Mutating a nanobody against an Actinomyces DUF86 protein

A glutamate stands out on one helix of the target, a DUF86 domain-containing protein from Actinomyces, where it meets an arginine of the nanobody that serves as the binder. Around it lies a mostly helical surface with many acidic side chains and some hydrophobic ones.

Target sequence: MRLTAYQLCQEALLHCERARRYAERDLSDPVVVDAIALRMAAMIDVLHRLPDSVRQECFGDEWGDIWGMRNRIVHGYMTVDPRVITLTVQQDLAQVEHEVRCWMQDHAQ

Starting nanobody: QVQLVESGGGLVQAGGSLRLSCAASGSIVSKKISGWYRQAPGKQRELVAAIRSSGYASYADSVKGRFTLSRDNAKNTVYLQMNSLKPEDTAVYYCNVGIMKSYWGQGTQVTVSS

Folding the sequences together gives this model.
């Protein structure tokens, strides 16, 4: 049985919350940065399982850039700069979380 | 290269209103998620409001009912109407367009006196 779009959003937000909590730790510690990257990739993988229409409502044309970040993390590229991870969690994650929460509020069960 | 130019900040008394504007030099407002962030001294930057490419706007709980986000795609401009301002709204407000490959303004100061 597949998770509903609402349930997938809930799962994505659990990963998002963990990434945000890890970002309160010492960001110069590479273990912390790796943990954040893992949670961001997991969040994006869950969002990838959403119906296309739900992703369009949440992110519009931005989905390609979000998916591209996940691919850089998951494929273990030596070129992923830890500062890209920390800036993304500090500047961009809140926007992703906000759009998901707004969709959930509009579609509350 | 796209530039974002913010305007409309300033000093206002509690209960007052301000309208912030963010004009983009390119046609990116209709295609990307746009919004406003704010950062008070000693605090982390927080999302205030965002408008999707569809035109749907959403808000942080702390500003719902007081702030209204809108855009004019023909002018490549995003607006934040801020009503019933409180001293806790005092911050530098930043315009933002896009996610992951985003553009940011320089920030405009909003100061709300009691």
């Amino acid at each position: 049985m597949r998770l509903t779009a609402y349930q997938l959003c809930q799962e994505a937000l659990l990963h998002c919350e963990r990434a945000r909590r890890y970002a309160e730790r010492d960001l110069s510690d590479p273990v912390v940065v790796d943990a954040i990257a893992l949670r961001m990739a997991a969040m994006i993988d869950v969002l990838h399982r959403l119906p296309d229409s739900v992703r369009q409502e949440c992110f519009g044309d931005e989905w390609g850039d979000i998916w591209g970040m996940r691919n850089r993390i998951v494929h273990g590229y030596m070129t992923v700069d830890p500062r890209v991870i920390t800036l993304t969690v500090q500047q961009d994650l809140a926007q992703v979380e906000h759009e998901v929460r707004c969709w959930m509020q509009d579609h509350a069960q | 290269q796209v530039q974002l130019v913010e305007s409309g900040g300033g000093l206002v008394q509690a209960g007052g209103s301000l309208r912030l504007s963010c004009a983009a030099s390119g046609s990116i407002v209709s295609k990307k998620i746009s919004g406003w962030y704010r950062q008070a001294p000693g605090k982390q930057r927080e999302l205030v409001a965002a408008i999707r490419s569809s035109g749907y706007a959403s808000y942080a709980d702390s500003v719902k009912g007081r702030f209204t986000l809108s855009r004019d795609n023909a002018k490549n401009t995003v607006y934040l109407q801020m009503n019933s301002l409180k001293p806790e709204d005092t911050a530098v407000y930043y315009c933002n367009v896009g996610i992951m490959k985003s553009y940011w303004g320089q920030g405009t100061q909003v100061t709300v006196s009691s």

Numbering runs sequentially along each chain and follows no antibody scheme. That glutamate is target E99, and its partner is binder R52 in CDR2. The binder's CDR1 lies near target E62, its CDR3 covers the area around target I66 and M69, and its framework reaches target Q91 and H98. All structures here are computed, and all outcomes come from evaluating their predicted interfaces rather than from measurement. Each design adds one mutation to the running best, initially the starting nanobody, and is compared with it.

1. Y59F, in the binder's CDR2, is predicted to be neutral. Tyrosine and phenylalanine both only graze target H98, so the hydroxyl seems to contribute little. Binder I33 gains a backbone hydrogen bond to target E62, but the starting design remains the running best.

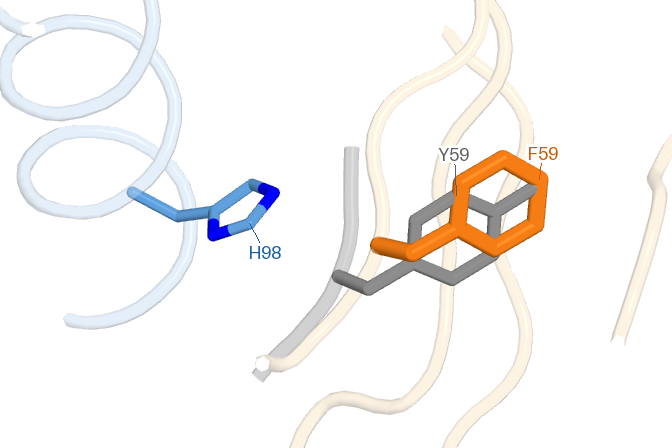
Y59F near target H98, with the old side chain gray, the new one orange and target residues blue, as in all the close-ups. Here and below, any dashes link polar atoms that lie close in one sampled model; a bond that most other predictions lack is treated as absent in the text.

2. I33H, in CDR1, ranks far better and becomes the running best. The isoleucine rested against target F59, E62 and Q95. Histidine lies against F59 and E99 and hydrogen-bonds to the C58 backbone and to E62, which it engages through both side chain and backbone. A polar ring plausibly suits these acidic surroundings better than a hydrocarbon does. Elsewhere, binder N96 gains a hydrogen bond to target Q95, while binder K32 loses its salt bridge to E62.

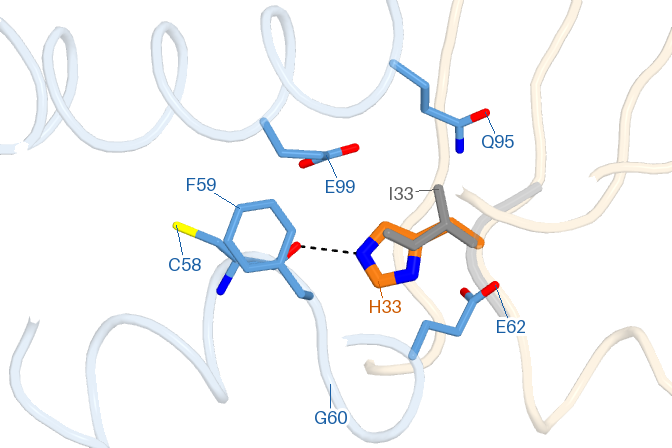
I33H with target C58, F59, G60, E62, Q95 and E99.

3. I99A, in CDR3, is predicted to be strongly deleterious. The isoleucine nestled among target F59, E62, I66 and Q95, with its backbone hydrogen-bonded to E62. The alanine design cannot be placed reliably, so its contacts are unknown. A methyl group is probably too small to fill this partly hydrophobic spot.

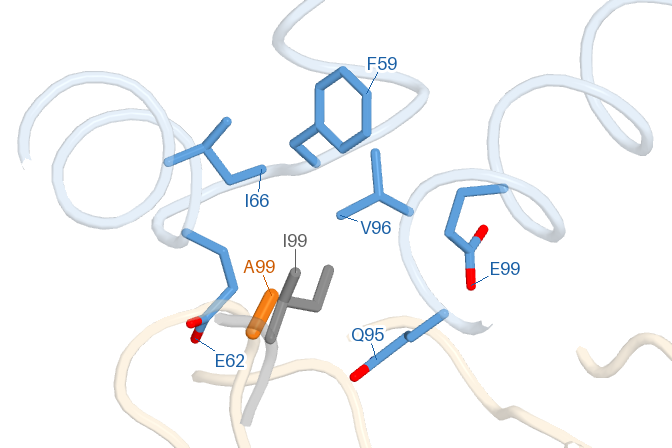
I99A with target F59, E62, I66, Q95, V96 and E99.

4. R52M, in CDR2, ranks much worse. The arginine formed salt bridges with target E57 and E99 and hydrogen bonds to both of their backbones. Methionine is long and flexible but has neither the charge nor the donors for these bonds, which may explain why the prediction settles on no dependable arrangement.

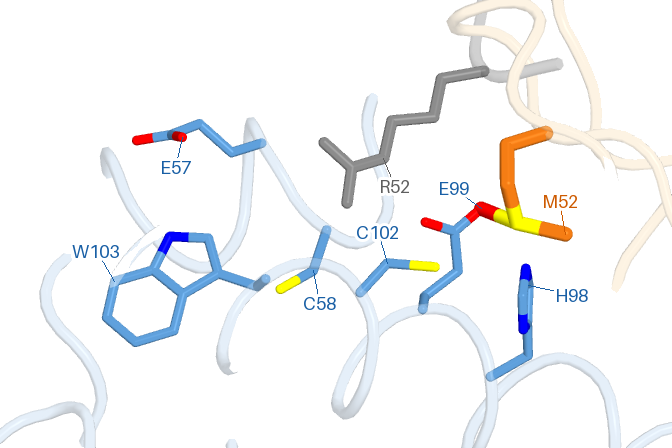
R52M with target E57, C58, H98, E99, C102 and W103.

5. With A50G, also in CDR2, the modelled interaction gets weaker. Alanine only brushed target H98 and E99, and glycine makes no consistent contact. The hydrogen bond from binder N96 to target Q95 also disappears. The methyl group may fill a small gap or steady the binder's strand.

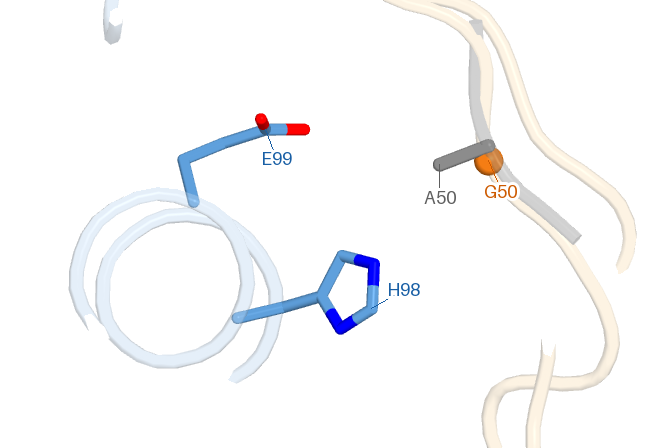
A50G beside target H98 and E99.

6. R52K is predicted to diminish binding. Lysine keeps the salt bridge to target E99 and the hydrogen bond to the E57 backbone, but gives up the E57 salt bridge and the bond to the E99 backbone. A new salt bridge between binder K32 and target D65 does not make up the difference. Positive charge appears to do part of the job, while arginine's broad guanidinium group reaches more partners at once.

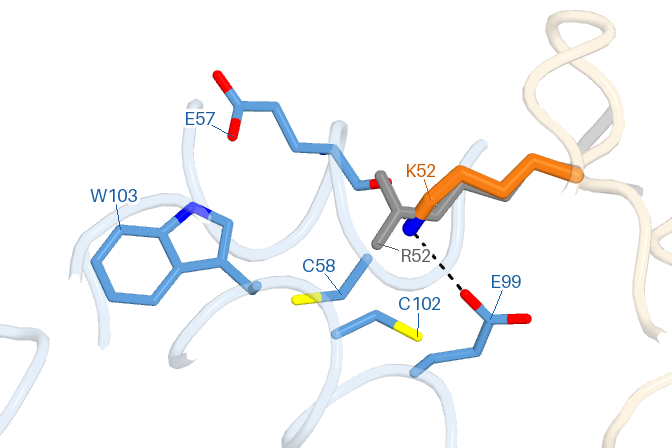
R52K with target E57, C58, E99, C102 and W103.

7. K101N, in CDR3, is predicted to boost binding and is carried forward. The lysine lay against target D65 and, in the starting design, close to the like charge of target R72. Asparagine instead makes a backbone hydrogen bond to target D92. Binder M100 now touches D92 too, binder K32 pairs with D65, and binder R45 bonds to the target Q90 backbone. Removing the long cationic side chain may let the loop settle more closely.

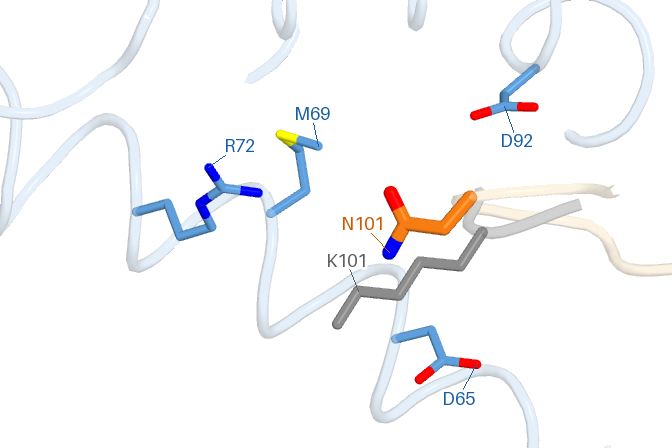
K101N with target D65, M69, R72 and D92.

8. I99R makes the modelled interaction much weaker. In the running best, the isoleucine contacts target F59, E62, I66, Q95 and V96, and its backbone bonds to E62 and Q95. The arginine design yields no trustworthy complex. Despite the acids nearby, burying a long charged group among hydrophobic residues is likely to be costly. Together with the alanine result, this suggests that both size and nonpolar character matter.

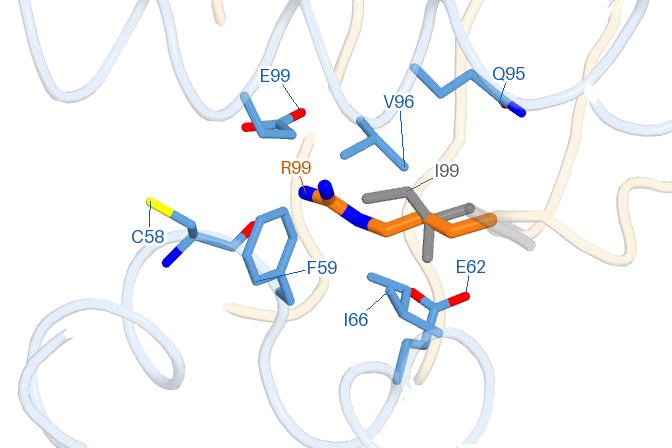
I99R laid onto the earlier design's pose, with target C58, F59, E62, I66, Q95, V96 and E99.

9. S102H, in CDR3, ranks far worse. Serine hydrogen-bonded to target D92 through both its backbone and its hydroxyl. Histidine touches D92 and bonds to it and to target T88, but the backbone bond is gone. Binder W104 gains a bond to target Q91, while binder K32, Y37 and R45 lose their links to target D65, Q95 and Q90, respectively. The larger ring seems to shift the binder out of its earlier fit.

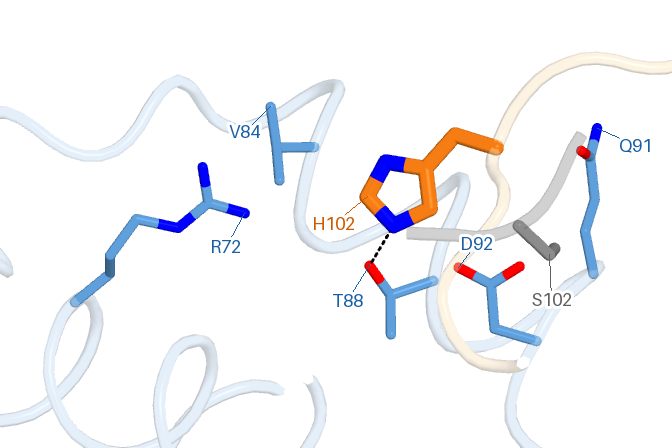
S102H, with the old binder laid onto the new pose, among target R72, V84, T88, Q91 and D92.

10. A50H is predicted to diminish binding sharply. Where alanine hardly reached target H98 and E99, histidine presses against both and hydrogen-bonds to E99. These added contacts do not explain the result, although the ring may be too bulky for the space.

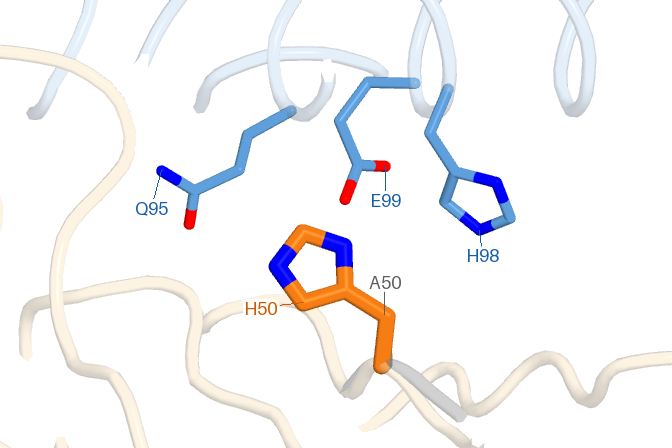
A50H with target Q95, H98 and E99.

11. S102P is predicted to be highly deleterious. Proline has no backbone NH or hydroxyl to offer target D92, and it keeps no lasting contact with the target. Binder K32, Y37 and R45 lose the same links as with histidine, while binder S58 gains contact with target H98 and binder W104 bonds to target Q91. Both substitutions point to serine's paired bonds with D92 as an anchor for the loop.

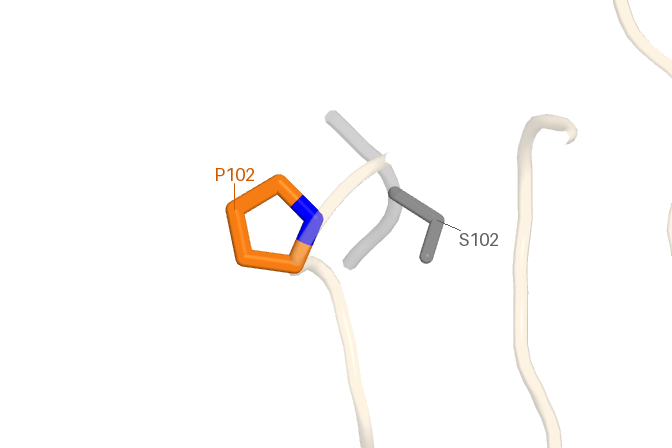
S102P, with the old binder laid onto the new pose and no target residue close enough to be drawn.

12. N101D ranks about the same, and asparagine stays in the running best. Aspartate keeps the backbone bond to target D92 and adds a salt bridge to target R72, but brings its negative charge close to D92. Target Q95 also loses its contact with binder Y37 and its bonds to the backbones of binder G98 and I99. The gain and the costs appear to cancel.

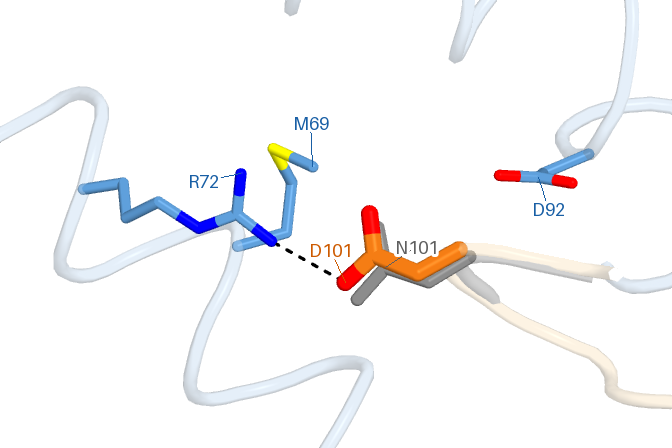
N101D with target M69, R72 and D92.

13. With S58H, in CDR2, the modelled interaction gets stronger, giving a new running best. Serine hydrogen-bonded to target H98, whereas histidine bonds to target E99 and lies against E99 and C102. Binder H33 rearranges as well, giving up target F59 and its side-chain bonds to C58 and E62 for contact with Q95 and a bond to E99. Binder Y37 now reaches target A94. The benefit may come from covering more surface while gathering donors around E99.

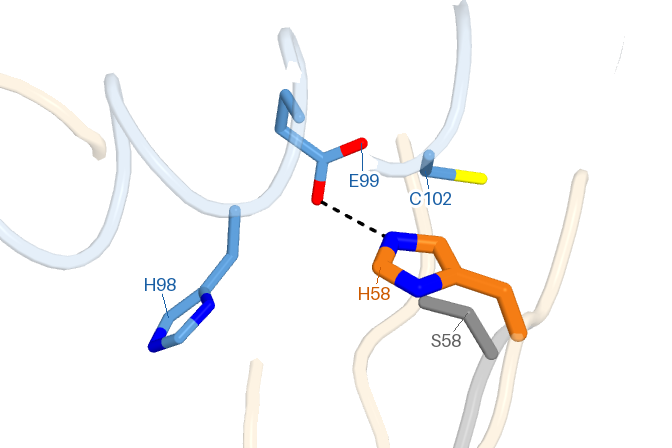
S58H with target H98, E99 and C102.

14. R52F ranks far below the running best. The arginine's salt bridges to target E57 and E99 and its bond to the E99 backbone are all beyond a phenyl ring, and the design's position on the target is uncertain. As with methionine, hydrophobic bulk seems a poor substitute for charge between these glutamates.

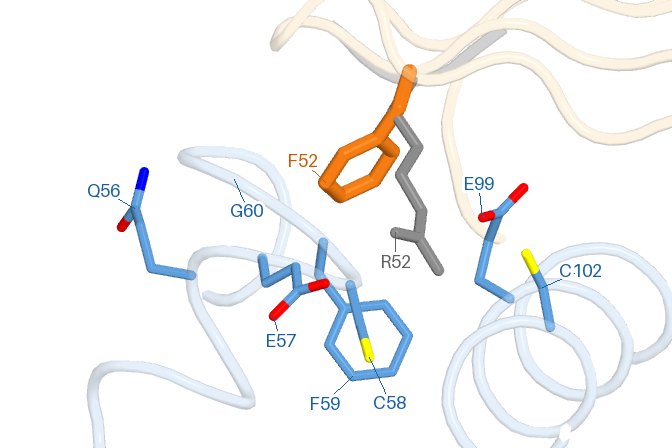
R52F laid onto the earlier design's pose, with target Q56, E57, C58, F59, G60, E99 and C102.

15. G98W, in CDR3, is predicted to weaken binding greatly. The glycine approached closely enough for a backbone hydrogen bond to target Q95. With tryptophan, no convincing placement emerges. There is probably no room for an indole where the loop runs so near the helix.

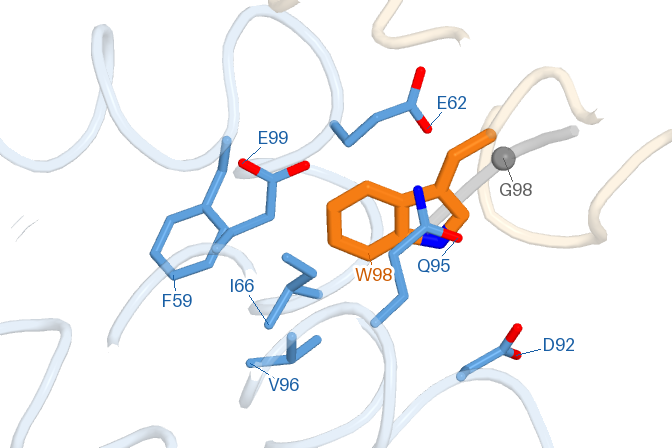
G98W with target F59, E62, I66, D92, Q95, V96 and E99.

16. Y56Q, in CDR2, ranks much worse. Glutamine preserves the tyrosine's hydrogen bond to target D106, so that bond alone does not account for the difference. Binder Y37 loses contact with target A94 and H98, and binder R52 no longer rests against target E57. The rigid aromatic ring may help hold its neighbors in place.

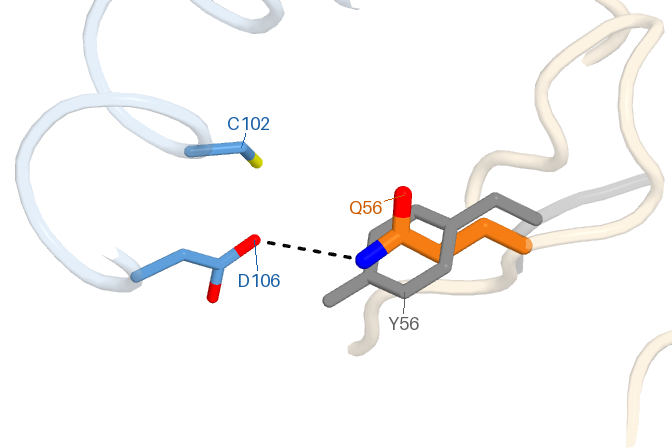
Y56Q with target C102 and D106.

17. H33R is predicted to be beneficial and joins the running best. Arginine retains the backbone bond to target E62 and the contacts with target Q95 and E99, and it turns histidine's hydrogen bond with E99 into a salt bridge. Binder Y37 loses target A94 but gains a hydrogen bond to target H98, while binder R52 sits less snugly against E57 and E99. A full positive charge beside E99 is the likely advantage.

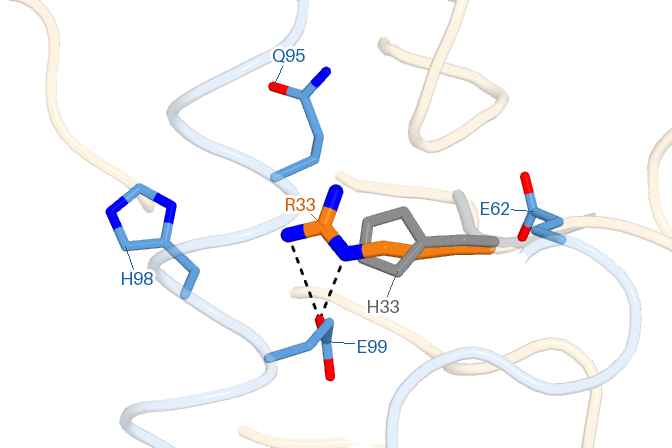
H33R with target E62, Q95, H98 and E99.

18. G98H makes the modelled interaction far weaker. In this comparison, both the binder's glycine and the histidine replacing it only skim target E62 and Q95. Farther off, binder K32 loses its salt bridge to target D65, and binder M100 loses target T88. As with tryptophan, a bulky side chain may disturb a loop shape that glycine allows.

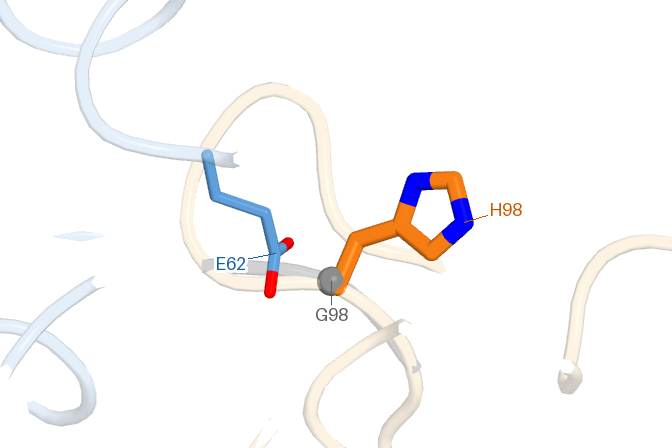
G98H beside target E62.

19. A50R is predicted to be strongly deleterious. Alanine scarcely met target E99, whereas arginine forms a salt bridge with it and lies against target Q95 and H98. However, binder R33 moves from Q95 toward target C58 and F59, and binder Y37 loses its hold on H98, which binder H58 now touches. The new arginine seems to displace established partners. With glycine and histidine also ranking worse, alanine looks closest to the size that fits.

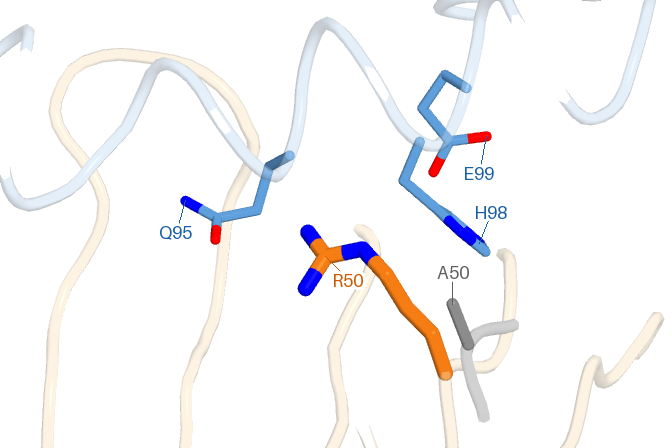
A50R with target Q95, H98 and E99.

The overall best is design 17, which carries I33R (reached through histidine), S58H and K101N. It ranks far better than the starting nanobody, and its interface is predicted with confidence.

Final nanobody: QVQLVESGGGLVQAGGSLRLSCAASGSIVSKKRSGWYRQAPGKQRELVAAIRSSGYAHYADSVKGRFTLSRDNAKNTVYLQMNSLKPEDTAVYYCNVGIMNSYWGQGTQVTVSS

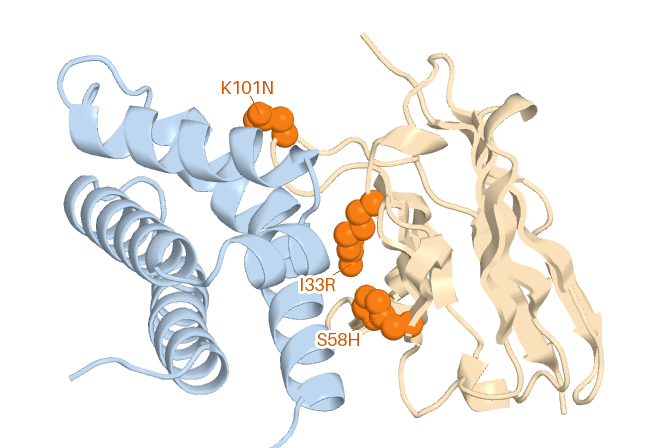
The final complex, with the target pale blue, the binder pale orange and the side chains that differ from the start shown as orange spheres.

Against this target, the predictions favor a cluster of cations and hydrogen-bond donors around target E99: arginine at binder positions 33 and 52, and histidine at 58. Lysine is only a partial substitute at 52, and the hydrophobic residues tried there fare much worse. Nearby, they prefer tyrosine at binder position 56, facing target D106, and a small alanine at 50, where larger residues rank worse even when they bond to E99.

In CDR3, the predictions favor glycine at 98 and a hydrophobic isoleucine at 99 against target F59, I66 and V96, followed by asparagine or aspartate at 101 and serine at 102 to engage target D92. Binder M100 and the framework residues Y37, R45, L47 and W104 also contact the target, though none is tested by mutation. The changes to avoid are bulk at binder positions 50, 98 and 102, glycine at 50, proline at 102, and a tiny or charged residue at 99. Although the site is acidic, positive charge is predicted to help only where it fits without unsettling the neighboring contacts.